Side-chain replacements in a nanobody directed at a sulfur carrier protein

The site considered here, on a sulfur carrier protein from Actinomycetes, poses a problem of mixed chemistry. Small nonpolar side chains lie among arginines, carboxylates and exposed backbone. Covering nonpolar surface releases water, which generally favors association, but covering a polar group costs energy unless a new partner takes the water's place. A binder has to manage both at once.

Target sequence: MSGGDQAHGTGRARLRITLNGEPHDADPGTTVRGLVEHVTGHRVGDDGHRPDGGRLGVAVAVDETVVPRSRWSARTLVDGERVDVVTAVQGG

Starting nanobody, 114 residues: QVQLQESGGGLVQAGGSLRLSCAASGSIDDGVIMGWYRQAPGKQREFVAISLGEYTLYAGSVKGRFTISRDNAKNTVYLQMNSLEPEDTAVYYCNVDDERDEYWGQGTQVTVSA

Predicted complex (target, then binder):
Amino acid sequence: MSGGDQAHGTGRARLRITLNGEPHDADPGTTVRGLVEHVTGHRVGDDGHRPDGGRLGVAVAVDETVVPRSRWSARTLVDGERVDVVTAVQGG
Amino acid sequence: QVQLQESGGGLVQAGGSLRLSCAASGSIDDGVIMGWYRQAPGKQREFVAISLGEYTLYAGSVKGRFTISRDNAKNTVYLQMNSLEPEDTAVYYCNVDDERDEYWGQGTQVTVSA
């Protein structure tokens, strides 16, 4: 059994998206902002910025269309979407 | 405040090439998103390409024909446009997202004749 098929019943069904080329299950109502938090491990405010003032270095595309940082908190994921969360490469 | 100045637009025949430049007035590093958008007559502004560090993203309509690049030492992003088609005719806008604010240039016209 995959873990993705149990979100059901009195709750909302989980979304299935493609994240950076791989299947990913998310709760209904998950936004691009929330997905960036998942990918980066950093908290991200409603304005798309880290609360501590640090940089994320992230760009997001959904179905090959860029989602601007200012729209991350308002952009709700839709079942079946292909999402790319692109981060700048950091040297050691 | 970052100011953006596009250049390199013009009139070109189908099949030709142009290179757009966008110079930014502020410091640009690999963590700053730089990109190009375009707006054709009667259409909404649409995404063309972005650069973030070594990663690039392209609209499907321009993949394989357009290349975005950046020179951080010059605070400049470029768009090399090859195999131009009349459908590429638009005003091209430079965009910068420095994680605090988003900035737009005033645009440069690209016209591709049949």

Residues are numbered sequentially along each chain, not by an antibody convention. All structures and outcomes here come from computer prediction, and none has been measured. Each variant is made from, and compared with, the best design so far, called the template. Replacements are always in the nanobody.

Variant 1. G31M, in CDR1, is predicted to be helpful. Glycine only grazes the target's R55 and G57, whereas methionine lies against both. Its flexible, nonpolar side chain plausibly suits the hydrocarbon stem of an arginine and the open surface over a glycine. The gain comes even though the nanobody's E99 loses its salt bridge to target R69. G31M enters the template.

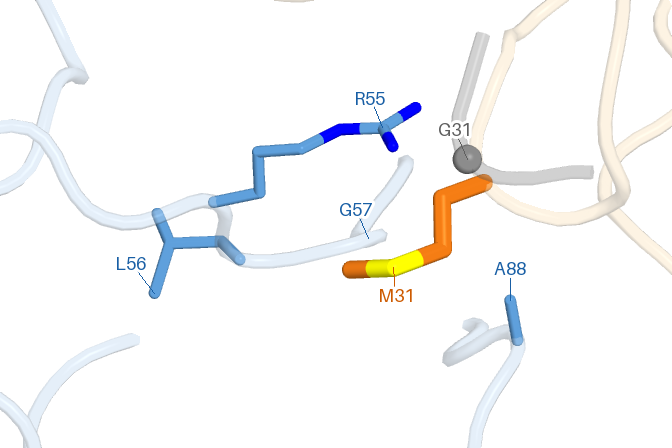
G31M beside target R55, L56, G57 and A88, with the old side chain in gray, the new one in orange and target residues in blue. Throughout, dashed lines are the polar contacts of just the one model drawn; only those that persist from model to model count as bonds in the text.

Variant 2. For I50T+L57K, both in CDR2, the predicted effect is negative. Threonine keeps isoleucine's contact with target V66, though with less nonpolar surface. Lysine gives up leucine's contact with target V86, instead touching A61 and hydrogen bonding to the backbone of D63. The nanobody's L52 also loses target V86 and T87, while its E99 regains the salt bridge. The new polar contacts probably do not repay the lost cover over V86, but the cost cannot be divided between the replacements.

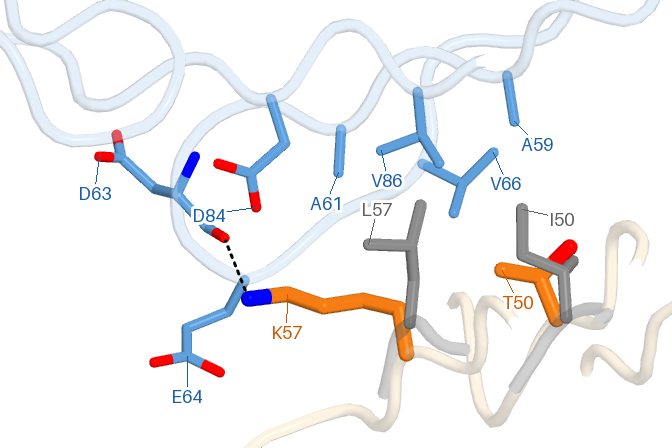
I50T and L57K, with target A61, D63, V66 and V86.

Variant 3. M31V+E99W is a poorer predicted binder. In the template, E99 of CDR3 rests against target R55, L56 and R69 and hydrogen bonds to the backbone of L56 and G57. Of these, tryptophan keeps only the contact with L56, although the main-chain hydrogen bond to target H49 survives. An indole cannot accept hydrogen bonds as a carboxylate does, which may explain part of the loss. In CDR1, valine leaves target R55 and G57 for A88, and the salt bridge to R55 passes from the nanobody's D29 to its D30.

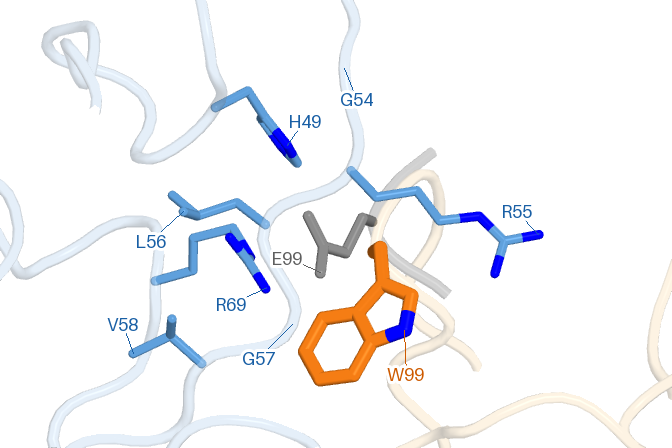
E99W among target H49, R55, L56, G57 and R69.

Variant 4. With D29H+L57V, computed binding goes down sharply. In the template, D29 forms a salt bridge with target R55, and L57 covers target V86. Histidine lacks the negative charge and valine has a shorter reach, so either could be responsible. The prediction yields no reliable arrangement of the two proteins, and the new contacts cannot be described.

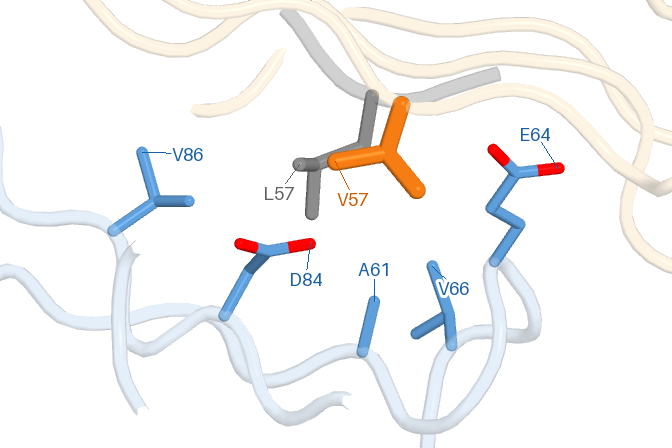
L57V, with target A61, E64, V66, D84 and V86.

Variant 5. D29G alone is computed to be strongly unfavorable. The salt bridge to target R55 disappears, and glycine makes no lasting contact in its place. The charge pair is the likeliest thing missed, although glycine may also loosen CDR1. This loss would be enough to account for variant 4. The bridge between the nanobody's E99 and target R69 returns, as it does in variant 2, so its presence alone is a poor guide to the outcome.

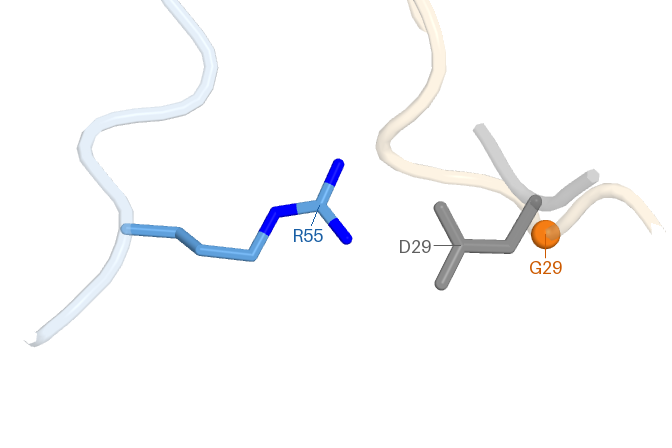
D29G and target R55.

Variant 6. I50W+R100Y is predicted to be harmful. Tryptophan extends isoleucine's contact with target V66 to A59 and V86. In CDR3, where arginine has no consistent partner, tyrosine meets target H49 and hydrogen bonds to the backbone of G53. The nanobody's E99 bridges to target R69 again, while its M31 slips off target G57. These contacts do not readily explain the decline, and they show that a more extensive interface need not be a better one.

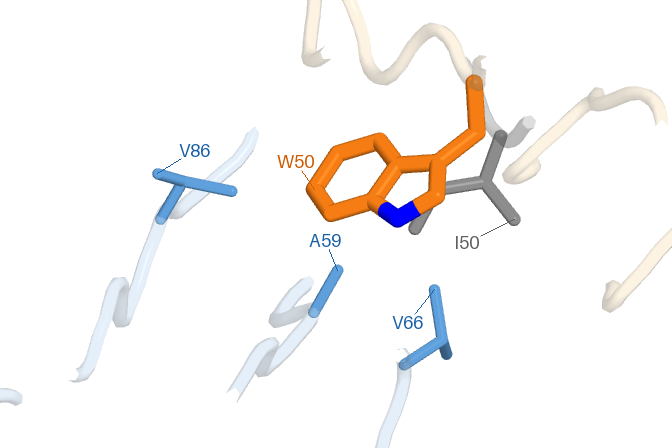
I50W beside target A59, V66 and V86.

Variant 7. M31F+E99D leaves computed binding essentially unchanged. Phenylalanine covers target R55 and G57, as methionine does, and also reaches A88 and V89. Aspartate keeps the hydrogen bonds to target H49 and L56 and forms a salt bridge with R69, but loses the bond to the backbone of G57. Each replacement preserves the general chemistry of its position, a likely reason for the tolerance, though a gain at one could mask a loss at the other. The template stays as it is.

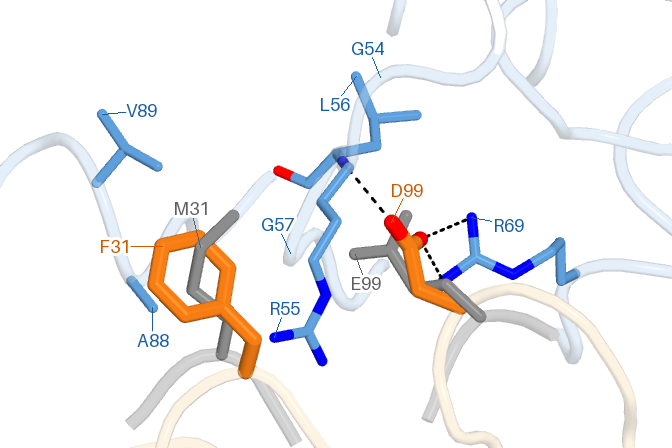
M31F and E99D, with target R55, L56, G57, R69, A88 and V89.

Variant 8. The predicted effect of L52Q, in CDR2, is negative. Leucine sits in the middle of the site, against target G57, V58, A59, V86, T87 and A88. Glutamine hydrogen bonds to the backbone of G57 and A59, but of the close packing only that with A88 remains. Even with the nanobody's E99 salt bridge restored, the exchange does not pay. The inference is that nonpolar burial is worth more here than hydrogen bonds that water could equally supply.

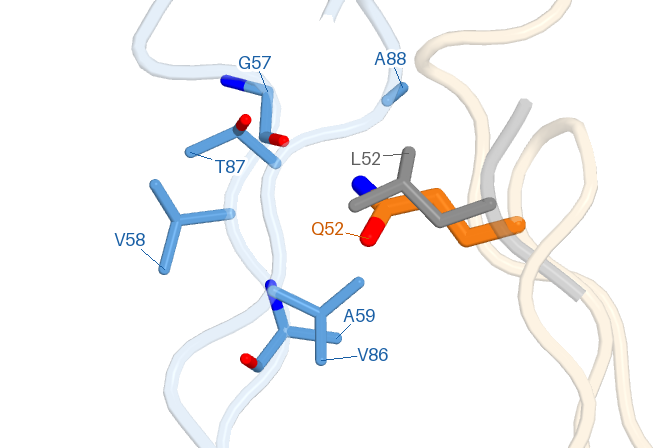
L52Q, with target G57, V58, A59, V86, T87 and A88.

Variant 9. D29N+M31I is a much poorer predicted binder. Neither new residue holds a stable contact, so both the salt bridge to target R55 and methionine's cover over R55 and G57 are lost. The nanobody's E99 pairs its charge with target R69 but no longer lies snugly against it. Asparagine has nearly the shape of aspartate without the charge, so the result agrees with a need for an anion at position 29. Isoleucine may contribute to the loss as well.

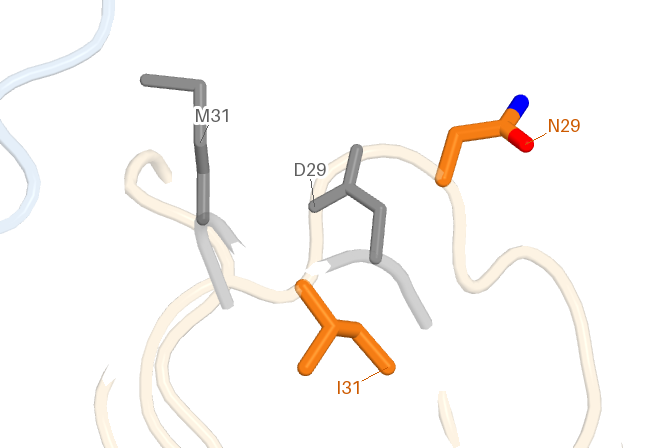
D29N and M31I, with the old nanobody laid onto the new pose and no target residue near enough to be drawn.

Variant 10. A59N+D97Y is predicted to be very harmful. The nanobody's A59, in CDR2, only brushes target E64, whereas D97, in CDR3, forms a salt bridge with target R69. No dependable model of the complex emerges. Exchanging a paired carboxylate for a bulky neutral ring is the more obvious suspect, but neither replacement is tested alone.

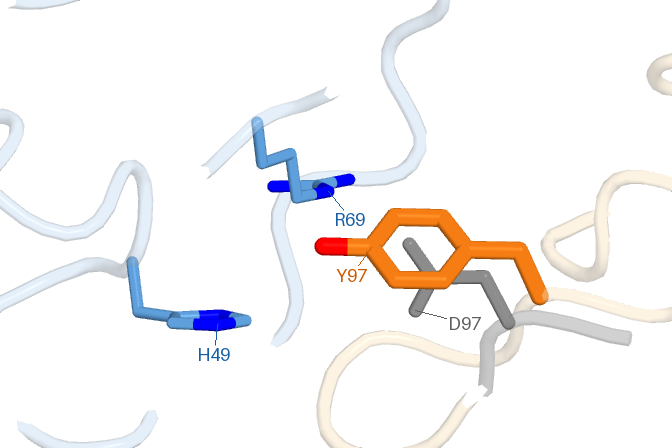
D97Y, with target H49 and R69.

Variant 11. Computed binding goes down steeply with M31S+I33A. In the template, methionine covers target R55 and G57, and isoleucine covers target A59. Both replacements strip nonpolar bulk from CDR1, and the placement of the nanobody becomes too uncertain to read contacts from. The starting design docks with only glycine at position 31, which casts some suspicion on I33A or on the combination.

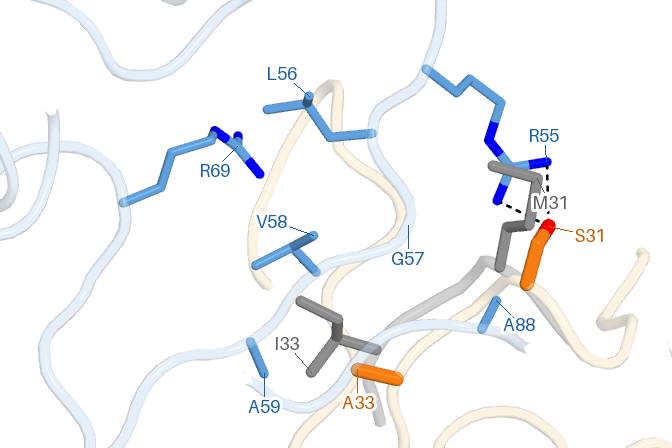
M31S and I33A, with target R55, G57, A59 and A88.

Variant 12. Y55N, in CDR2, is computed to be favorable. Tyrosine leans on target V86, while the smaller asparagine hydrogen bonds to the backbone of target T87. The nanobody's E99 also recovers its salt bridge with target R69. A short amide is well suited to pairing with the backbone of a strand. The contrast with L52Q suggests that such a trade can pay where the residue replaced makes only limited nonpolar contact. Y55N joins G31M in the template.

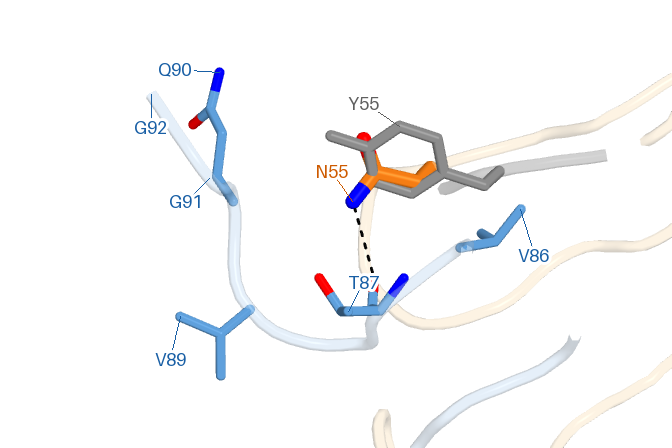
Y55N beside target V86, T87 and Q90.

Variant 13. I33V+L57Y is a better predicted binder. Valine preserves isoleucine's contact with target A59. Leucine at position 57 now touches target D84 and V86, and tyrosine keeps both, adds A61 and hydrogen bonds to D84. A ring tipped with a hydroxyl suits a place where nonpolar surface borders a carboxylate. The new contacts point to L57Y as the source of the gain, although it is not isolated. Both replacements are carried forward.

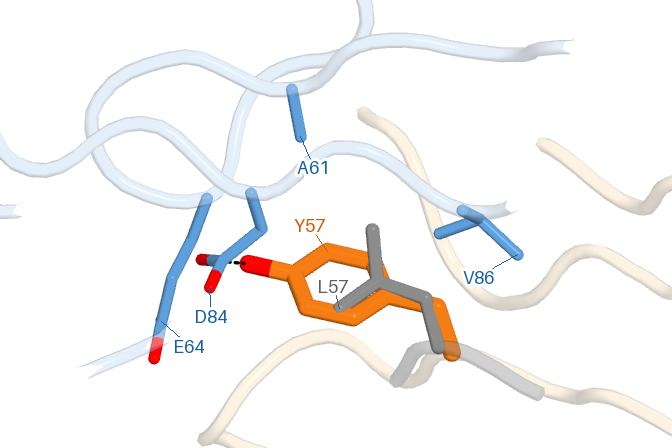
L57Y, with target A61, E64, D84 and V86.

Variant 14. With I50F+A59H, computed binding goes up. Phenylalanine spreads over target A59, V66 and V86, where isoleucine reaches only V66, and the nanobody's Y57 no longer touches V86. Histidine makes full contact with target E64, which alanine scarcely meets. Tryptophan covers the same patch in variant 6 without a net benefit. The smaller ring may fit better, but the accompanying replacements and the templates differ, so credit cannot be assigned. Both replacements pass into the template.

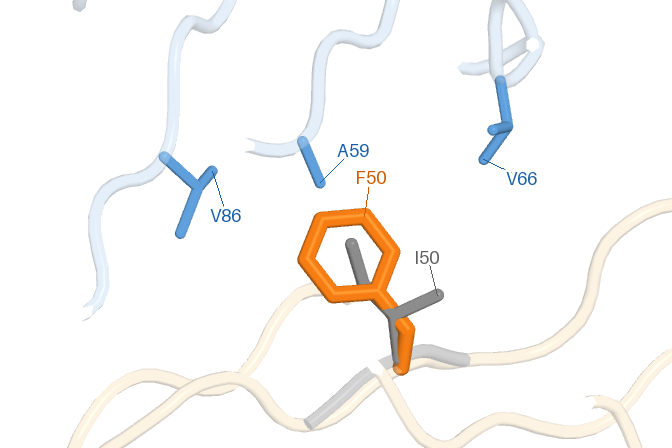
I50F beside target A59, V66 and V86.

Variant 15. E54S, in CDR2, is predicted to be harmless, with no clear benefit. Glutamate hydrogen bonds to target Q90, and serine finds no regular partner. That bond, near the target's C-terminal tail, is probably exposed to water and worth little. The template retains E54.

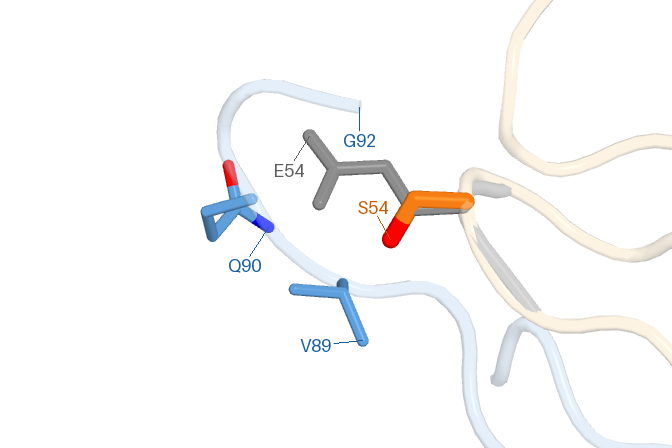
E54S, with target V89, Q90 and G92.

Variant 16. V32D+E99R is computed to be unfavorable. In CDR1, aspartate forms a salt bridge with target R55, which valine hardly contacts. Arginine at position 99 keeps the main-chain bond to target H49, but loses the salt bridge with R69 and the hydrogen bonds to L56 and G57. It also brings a positive charge close to target R55. The charge reversal plausibly costs more than the new salt bridge returns.

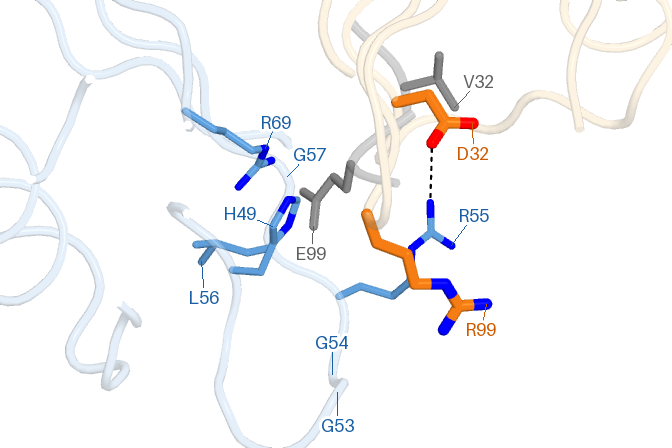
V32D and E99R, with target H49, R55, L56, G57 and R69.

Variant 17. For F50E+E54D, the predicted effect is strongly negative. Phenylalanine covers target A59, V66 and V86 in the template, and glutamate 54 bonds to target Q90. The variant has no trustworthy docked structure to compare. Since position 54 tolerates serine, the likelier cause is F50E, which would press a charge against a nonpolar patch.

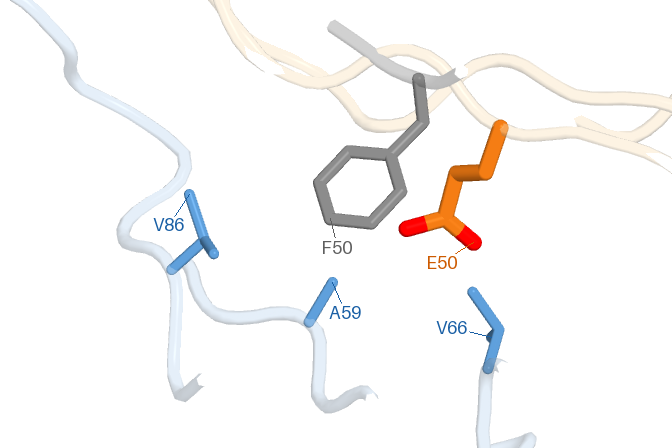
F50E, with target A59, V66 and V86.

The best design overall is variant 14, which carries G31M+I33V+I50F+Y55N+L57Y+A59H. It is a far better predicted binder than the starting nanobody, and its interface is modelled with confidence.

Final sequence: QVQLQESGGGLVQAGGSLRLSCAASGSIDDMVVMGWYRQAPGKQREFVAFSLGENTYYHGSVKGRFTISRDNAKNTVYLQMNSLEPEDTAVYYCNVDDERDEYWGQGTQVTVSA

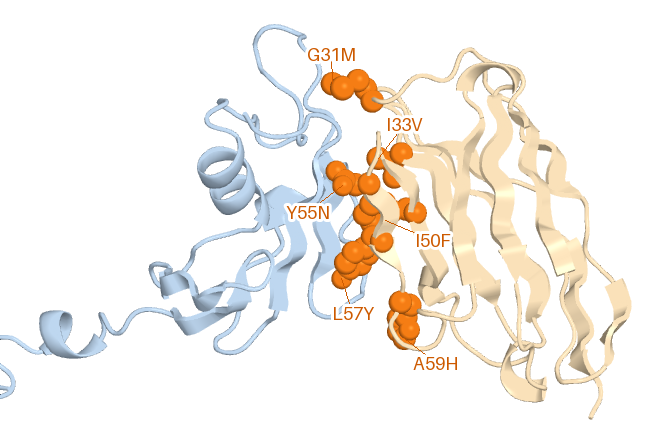
The whole final complex, with the target in pale blue, the nanobody in pale orange and side chains that differ from the start as orange spheres.

Against this target, the predictions favor carboxylates facing the arginines. The nanobody's D29 pairs with target R55, and its D97 and E99 pair with target R69, with E99 also bonding to the backbone of L56 and G57. The evidence is most direct for D29. Every variant that removes one of these charges fares worse in the calculations, whereas the one with aspartate at 99 holds level.

Over the neighboring surface, the predictions favor nonpolar side chains. These are leucine at nanobody position 52 in the center, methionine or perhaps phenylalanine at 31 against target R55 and G57, valine or isoleucine at 33 against target A59, and phenylalanines at 47 and 50 against target V66. Around them, polar groups appear useful where they have a specific partner: asparagine at 55 for the backbone of target T87, tyrosine at 57 for target D84, and possibly histidine at 59 beside target E64. Position 54 seems to matter little. The changes to avoid, on these predictions, are neutralizing or reversing the acidic residues, putting polar or charged groups at 50 or 52, and shrinking 31 and 33 together.